The target is flavodoxin from Actinomycetes.

Target sequence: MASYTLLLVHHTPSPGVESLREAMVEALGQEGLEDISVNCVPALGATASHVLEADAICLLTPANIGYMAGALKHFFDQIYYPCLDATKSVPYGVVVHGNDDTTGAVKSIEKIAGALQWKQSQPAVEIIGDVGASEREQAGDAAAGVAASLLI

Starting minibinder sequence: RKYKFSFFSSKTRKEFRENLEERYNKALELLEEMKRQPGGSEKDLRRLIKLYKFLKRLLAKAKR

Computed backbone of the complex, before any changes:
Amino acid sequence: MASYTLLLVHHTPSPGVESLREAMVEALGQEGLEDISVNCVPALGATASHVLEADAICLLTPANIGYMAGALKHFFDQIYYPCLDATKSVPYGVVVHGNDDTTGAVKSIEKIAGALQWKQSQPAVEIIGDVGASEREQAGDAAAGVAASLLI
Amino acid sequence: RKYKFSFFSSKTRKEFRENLEERYNKALELLEEMKRQPGGSEKDLRRLIKLYKFLKRLLAKAKR
């Protein structure tokens, strides 16, 4: 019986980023995390209600020409004012995938999450290039780290 | 972009490791308390053992 909801908001337009999403979901199902219920929602379908119901948030996006994906920015535009005063201190984590430069995507996300007063409970994970076992593990550990912030 | 590494990134990573270690130590403390309780819930003990092992694994990775 789950006691907490972790929301994973994702935009996965490529097989590589989709593989990272799968690894994050797999990691959130490991032994020890039985109290966590995962709500996995594409950014274009994620709503303020999903955010208000969540105890923690994971974000997954490609880096698109120095910024987060437009789908994730759309999510933030939709949820910003409804959640602004209601989600202070919500723990969150970020995984960004790009071909060479992910820093702008991370910075843009952190600026908006900072304005929402969400608490970054684990380092942003920046994955560049091909997605293999190591990259999947990094993404999974990022999600697990957010989940850990809810336990004990 | 060399950066700087990161004043925020280093601090956030250190804070994350410290918070994880605190949770791990708390889980260990609770485990020791439950082992001392005669008639305690075996189901609750097994769940706590799984949580302790999860935190131990995650902490080990975070220390790299």

All structures and outcomes here are computational predictions, not laboratory measurements.

The first step makes two swaps in the binder's second helix, L51V and F54M. L51 rests against target L151 and I152, while F54 lies among target Q30, L33, A144 and A148. Predicted affinity is greatly diminished versus the running best, the starting design. The model cannot place the variant reliably, and the pair does not reveal which swap is responsible.

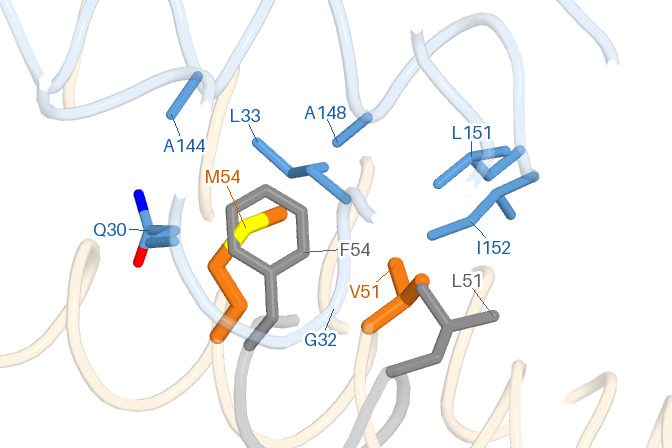
L51V and F54M near target L33, A148, L151 and I152, with old side chains gray, new ones orange and target residues blue. Here and below, any dashes link polar atoms that lie close in one sampled model; the discussion ignores those that don't recur across predictions.

The next step makes F54M alone, replacing the ring beside target L33 and A148. Per the model, binding moves sharply downward, again without a dependable pose. This swap is therefore enough to cause a loss, perhaps because flexible methionine covers the largely nonpolar patch less well than a flat ring.

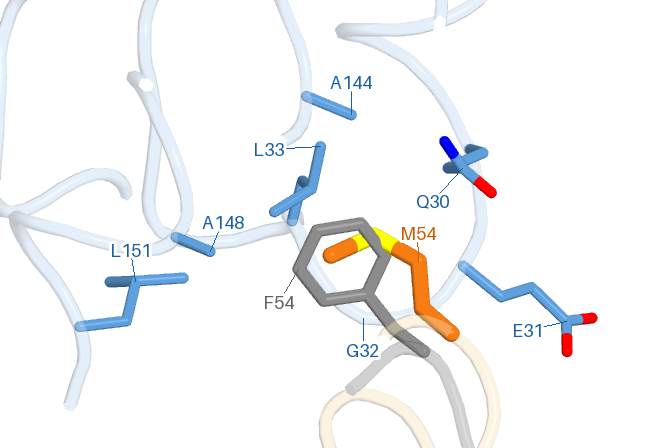
F54M near target Q30, L33, A144 and A148.

F54Y adds a hydroxyl to the same binder ring, at the same target patch. If it is introduced, the predicted verdict for binding is severe impairment. No reliable pose emerges. Aromatic character alone seems insufficient, and the hydroxyl may lack room or a hydrogen-bond partner.

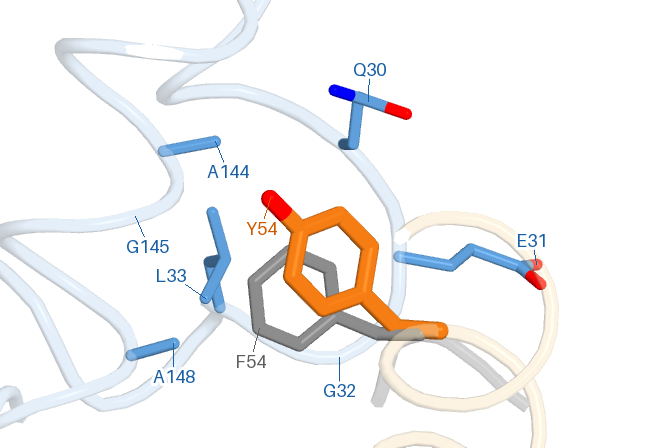
F54Y near target Q30, L33, A144 and A148.

L51Y and F54L together enlarge the binder side chain facing target L151 and I152 and remove the ring facing target L33. This variant is predicted to bind far less tightly than the running best. Its placement is uncertain, so contacts cannot divide the blame.

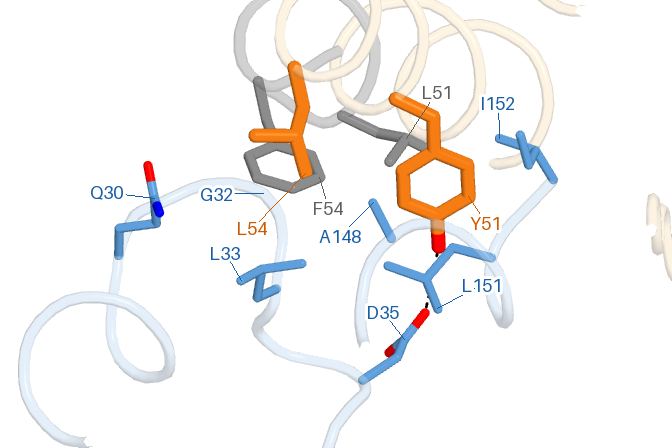
L51Y and F54L near target L33, A148, L151 and I152.

R23K and R57Y replace an arginine in each binder helix. R23 hydrogen-bonds to the backbone of target S149 and L151, and R57 to target Q30 and the backbone of E31. Modelled binding deteriorates greatly, and the pose is unresolved. Neither replacement has arginine's branched array of hydrogen-bond donors, which may matter at either site or both.

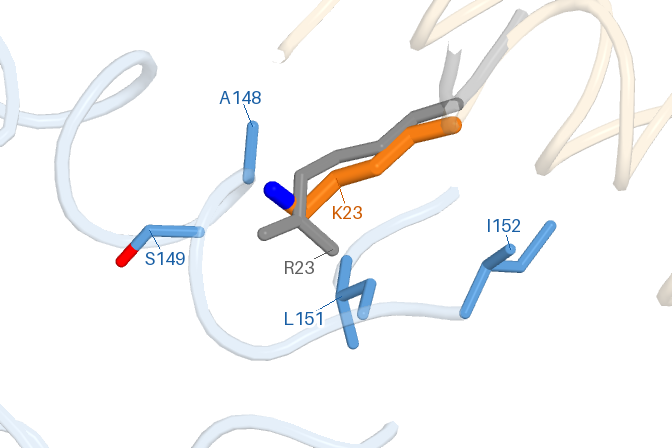
R23K, laid onto the earlier pose, near target A148, S149 and L151.

F54L now comes alone, changing the binder's contact with target Q30, L33, A144 and A148. Predicted affinity falls far below the running best. The binder shifts, and leucine keeps only A144 from that patch. Contacts form elsewhere, including a salt bridge from binder R47 to target E34, but binder R13 leaves target P123 and R23 loses its bond to target L151. Leucine is probably too small to stand in for the ring.

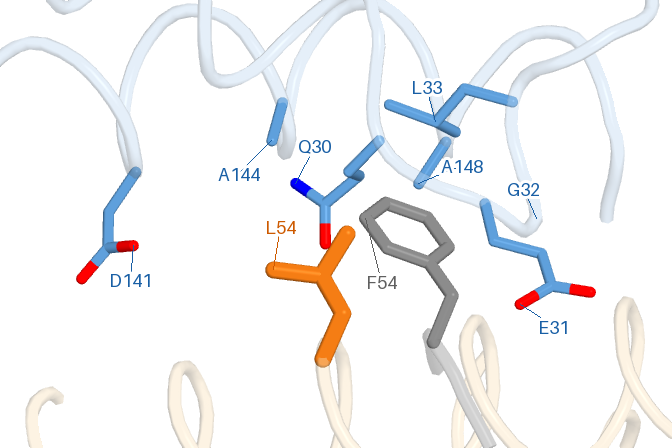
F54L near target Q30, L33, A144 and A148.

F16N puts a small polar residue in the binder's first helix, where phenylalanine lies against target Q122 and G145. Per the model, binding drops steeply. No trustworthy pose remains. Glycine leaves a stretch of the target helix exposed, which a broad ring probably covers better than asparagine can.

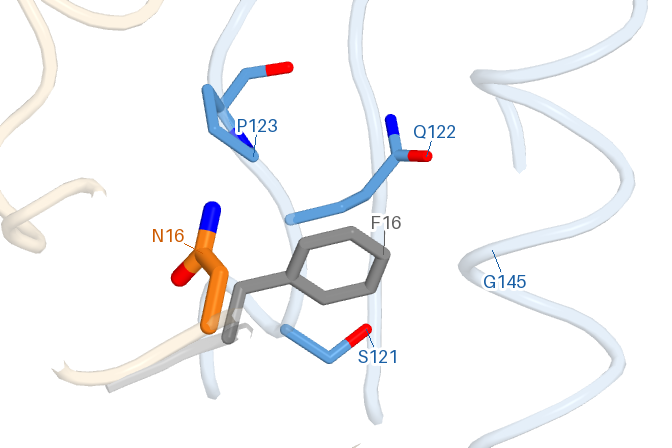
F16N, laid onto the earlier pose, near target Q122 and G145.

The next step pairs K50A with F54M. Binder K50 touches target E31, a helical turn from F54 and its patch. With both introduced, the predicted verdict is essentially no change, so the running best stays. A50 still touches E31, and M54 keeps Q30 and L33. The binder shifts, bringing its S9 and S10 into hydrogen bonds with the backbone of target Q120. Since F54M alone fares badly, K50A appears to compensate, possibly by permitting this new arrangement.

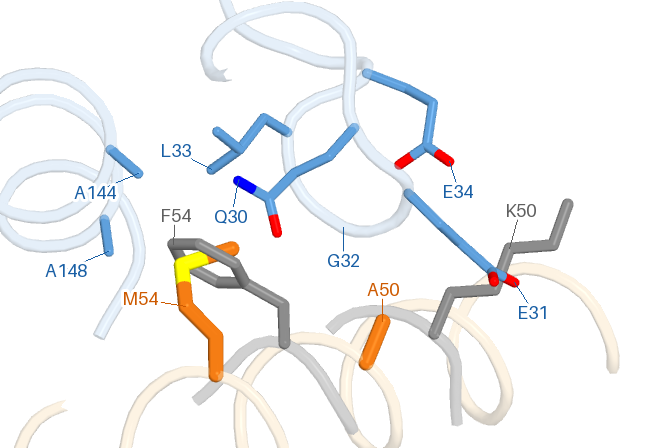
K50A and F54M near target Q30, E31 and L33.

L51D places a charge where the binder's leucine meets target L151 and I152. The variant is predicted to bind much less tightly than the running best. The model finds no convincing placement, consistent with the cost of stripping water from a carboxylate beside hydrocarbon side chains.

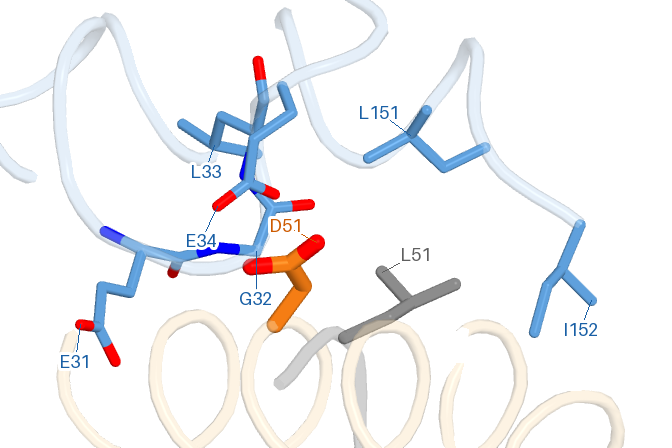
L51D, laid onto the earlier pose, near target L151 and I152.

F16L and L58Y alter both binder helices. F16 covers target Q122 and G145, and L58 touches target D141 and A144. Computed binding deteriorates sharply, with no settled pose. Losing the ring at 16, crowding at 58, or both could be responsible.

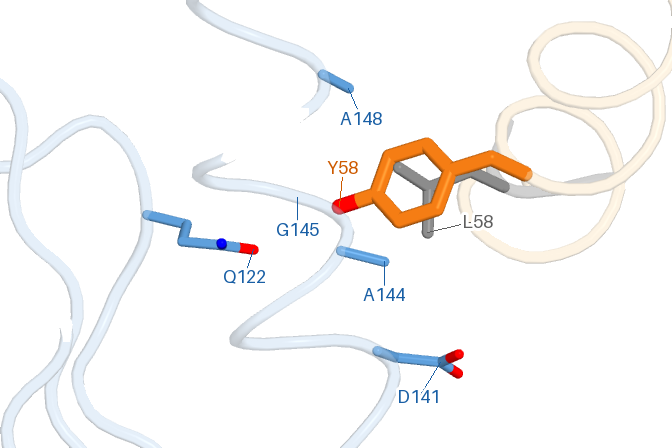
L58Y near target D141, A144 and G145.

The next step combines F8K and F16Y. F8, in the binder's opening loop, has no lasting target contact, whereas F16 meets target Q122 and G145. Predicted affinity improves, and both swaps are carried into the new running best. Y16 keeps the same partners, and K8 makes no lasting contact either. The pose shifts so that binder F7 reaches target S149, while binder S9 and S10 hydrogen-bond to the backbone of target Q120. This engagement of the loop may explain the gain, but neither swap can be credited alone.

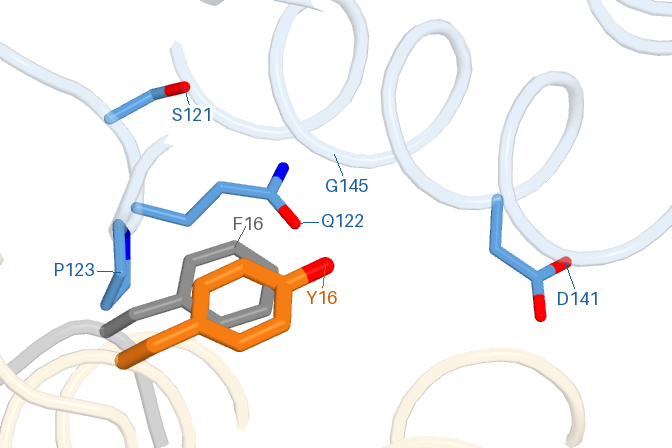
F16Y near target Q122, P123 and G145.

Y16W enlarges the binder ring lying over target Q122 and G145. Per the model, binding moves neither up nor down, and Y16 is kept. Tryptophan holds Q122 but trades G145 for P123, while binder K26 loses target I152. The site seems to accept a larger aromatic without rewarding it.

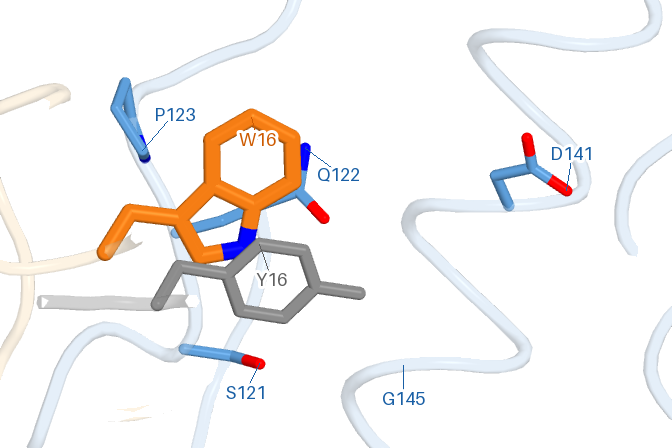
Y16W near target Q122, P123 and G145.

L20F enlarges a residue of the binder's first helix that only grazes target A148. If it is introduced, the predicted verdict is severe impairment. The ring meets target D141, the binder shifts, and its F7 loses target S149. A marginal contact need not signal spare room, and the added bulk may push the binder out of position.

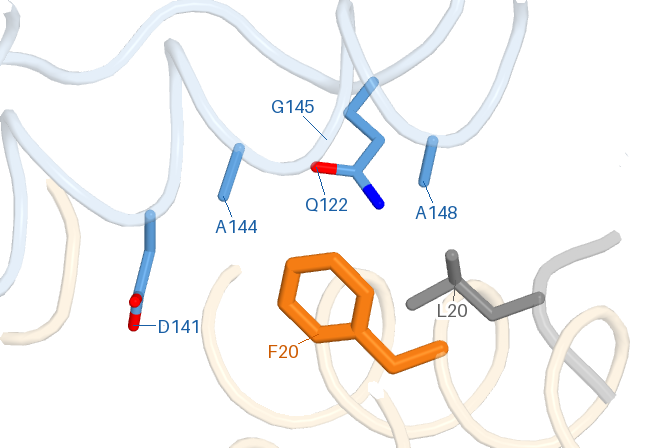
L20F near target D141, A144 and A148.

L51V, this time alone, shortens the binder side chain against target L151 and I152. The variant is predicted to bind more tightly and becomes the running best. Valine keeps both partners and adds target G32, while binder F54 now also reaches target L151. A compact nonpolar residue probably lets this region fit more closely. The swap that accompanied a loss in the first step thus helps here, with F54 intact and F8K and F16Y in place.

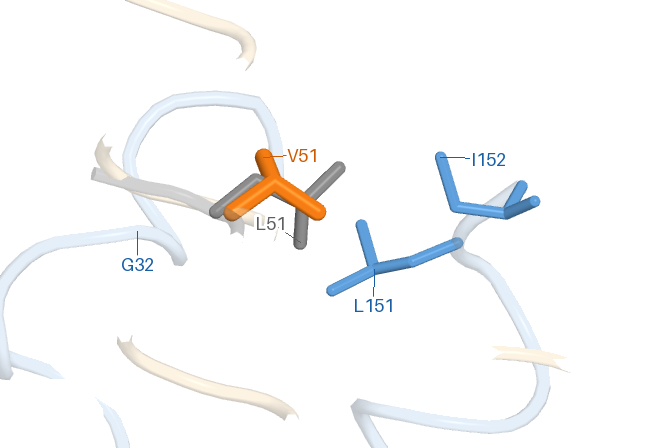
L51V near target G32, L151 and I152.

R1S and F5Y change the binder's opening loop, where R1 forms a salt bridge with target D55 and F5 rests on target I152. Modelled binding deteriorates greatly. The binder adopts a different pose, in which neither new residue holds a lasting contact. Both old residues may help tether the loop.

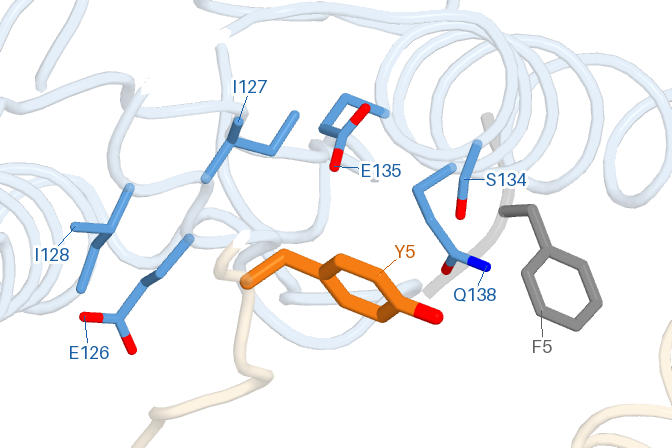
F5Y, with the old binder laid onto the new pose, near target I127, E135 and Q138.

F5Y alone keeps the binder's R1 and adds a hydroxyl to the ring touching target I152. Predicted affinity is diminished versus the running best. In a shifted pose, Y5 lies against target P123 and V125 and hydrogen-bonds to target Q138. Binder S10 loses its backbone bond to target Q122, and binder K61 no longer rests against target D141. The new contacts apparently do not repay these losses. The milder decline also suggests that R1S adds to the harm in the previous step.

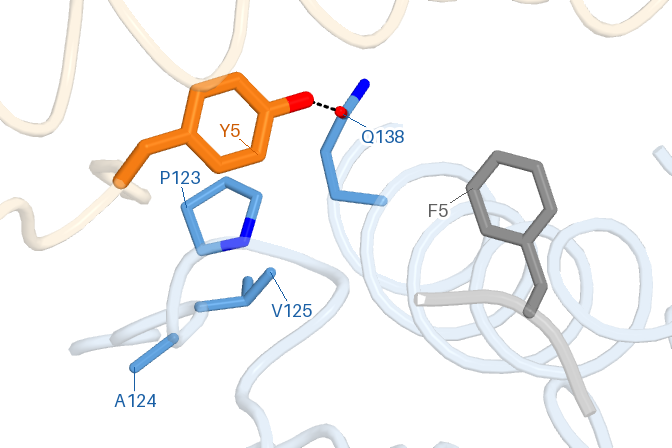
F5Y, with the old binder laid onto the new pose, near target P123, V125 and Q138.

The next step joins F5Y, again at the contact with target I152, to G40V, at a binder loop glycine with no lasting target contact. Per the model, binding moves far downward. Y5 only brushes target Q138, and V40 stays clear of the target. The shifted binder gains contacts around target S121 and P123, but its S9 and S10 lose their bonds to target Q120 and Q122. The loss exceeds that of F5Y alone, perhaps because valine restricts a turn that needs glycine's flexibility.

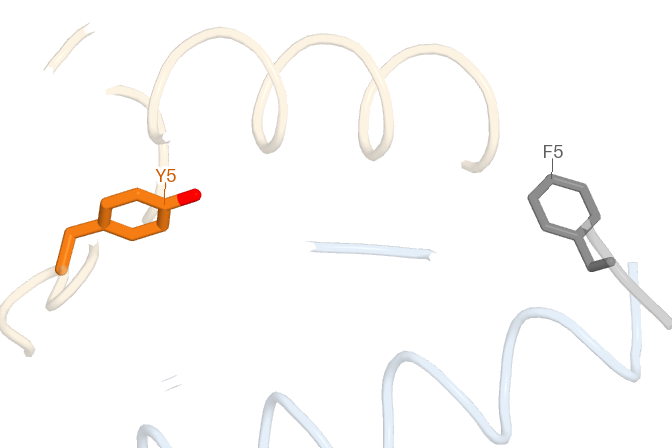
F5Y, with the old binder laid onto the new pose and no target residue close enough to draw.

E15A and L58I change both binder helices. E15 has no persistent target partner, and L58 touches target A144. With both introduced, the predicted verdict is severe impairment. The binder takes a different pose, with A15 grazing target P123 and I58 against target D141. These contacts do not explain the loss or assign it to either swap.

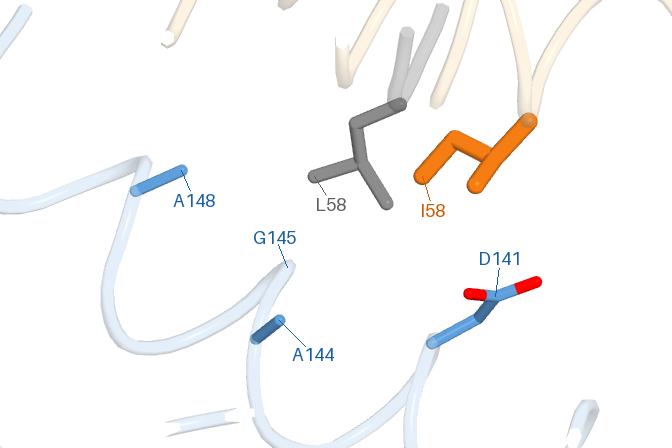
L58I near target D141, A144 and A148.

The best design overall carries F8K, F16Y and L51V. It is predicted to bind far better than the start, with a confidently modelled interface.

Final sequence: RKYKFSFKSSKTRKEYRENLEERYNKALELLEEMKRQPGGSEKDLRRLIKVYKFLKRLLAKAKR

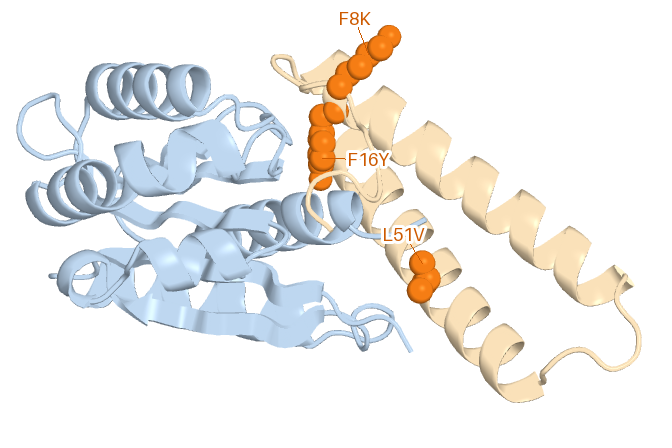
The final complex, with the target pale blue, the binder pale orange and side chains that differ from the start as orange spheres.

Against this target, the predictions favor nonpolar coverage of L33, A144, A148, L151 and I152. Binder position 54 does best with phenylalanine: tyrosine, leucine and methionine each fare poorly alone, although methionine is tolerated alongside K50A. Position 51 favors compact valine and disfavors aspartate. Position 16 suits an aromatic ring against target Q122, and position 5 prefers phenylalanine to tyrosine beside target I152.

The favored design surrounds these contacts with polar ones, whose individual contributions remain uncertain. Binder R23 bonds to the backbone of target A148, S149 and L151, and binder R57 to target Q30 and E31. Binder S9 and S10 engage the target backbone at Q120 and Q122. Salt bridges join binder R1 to target D55, binder K61 to target E137 and D141, and binder R64 to target E137. The predictions favor preserving this network, and avoiding added bulk at position 20, polar groups at the nonpolar contacts of 5, 51 and 54, and probably the loss of glycine at 40.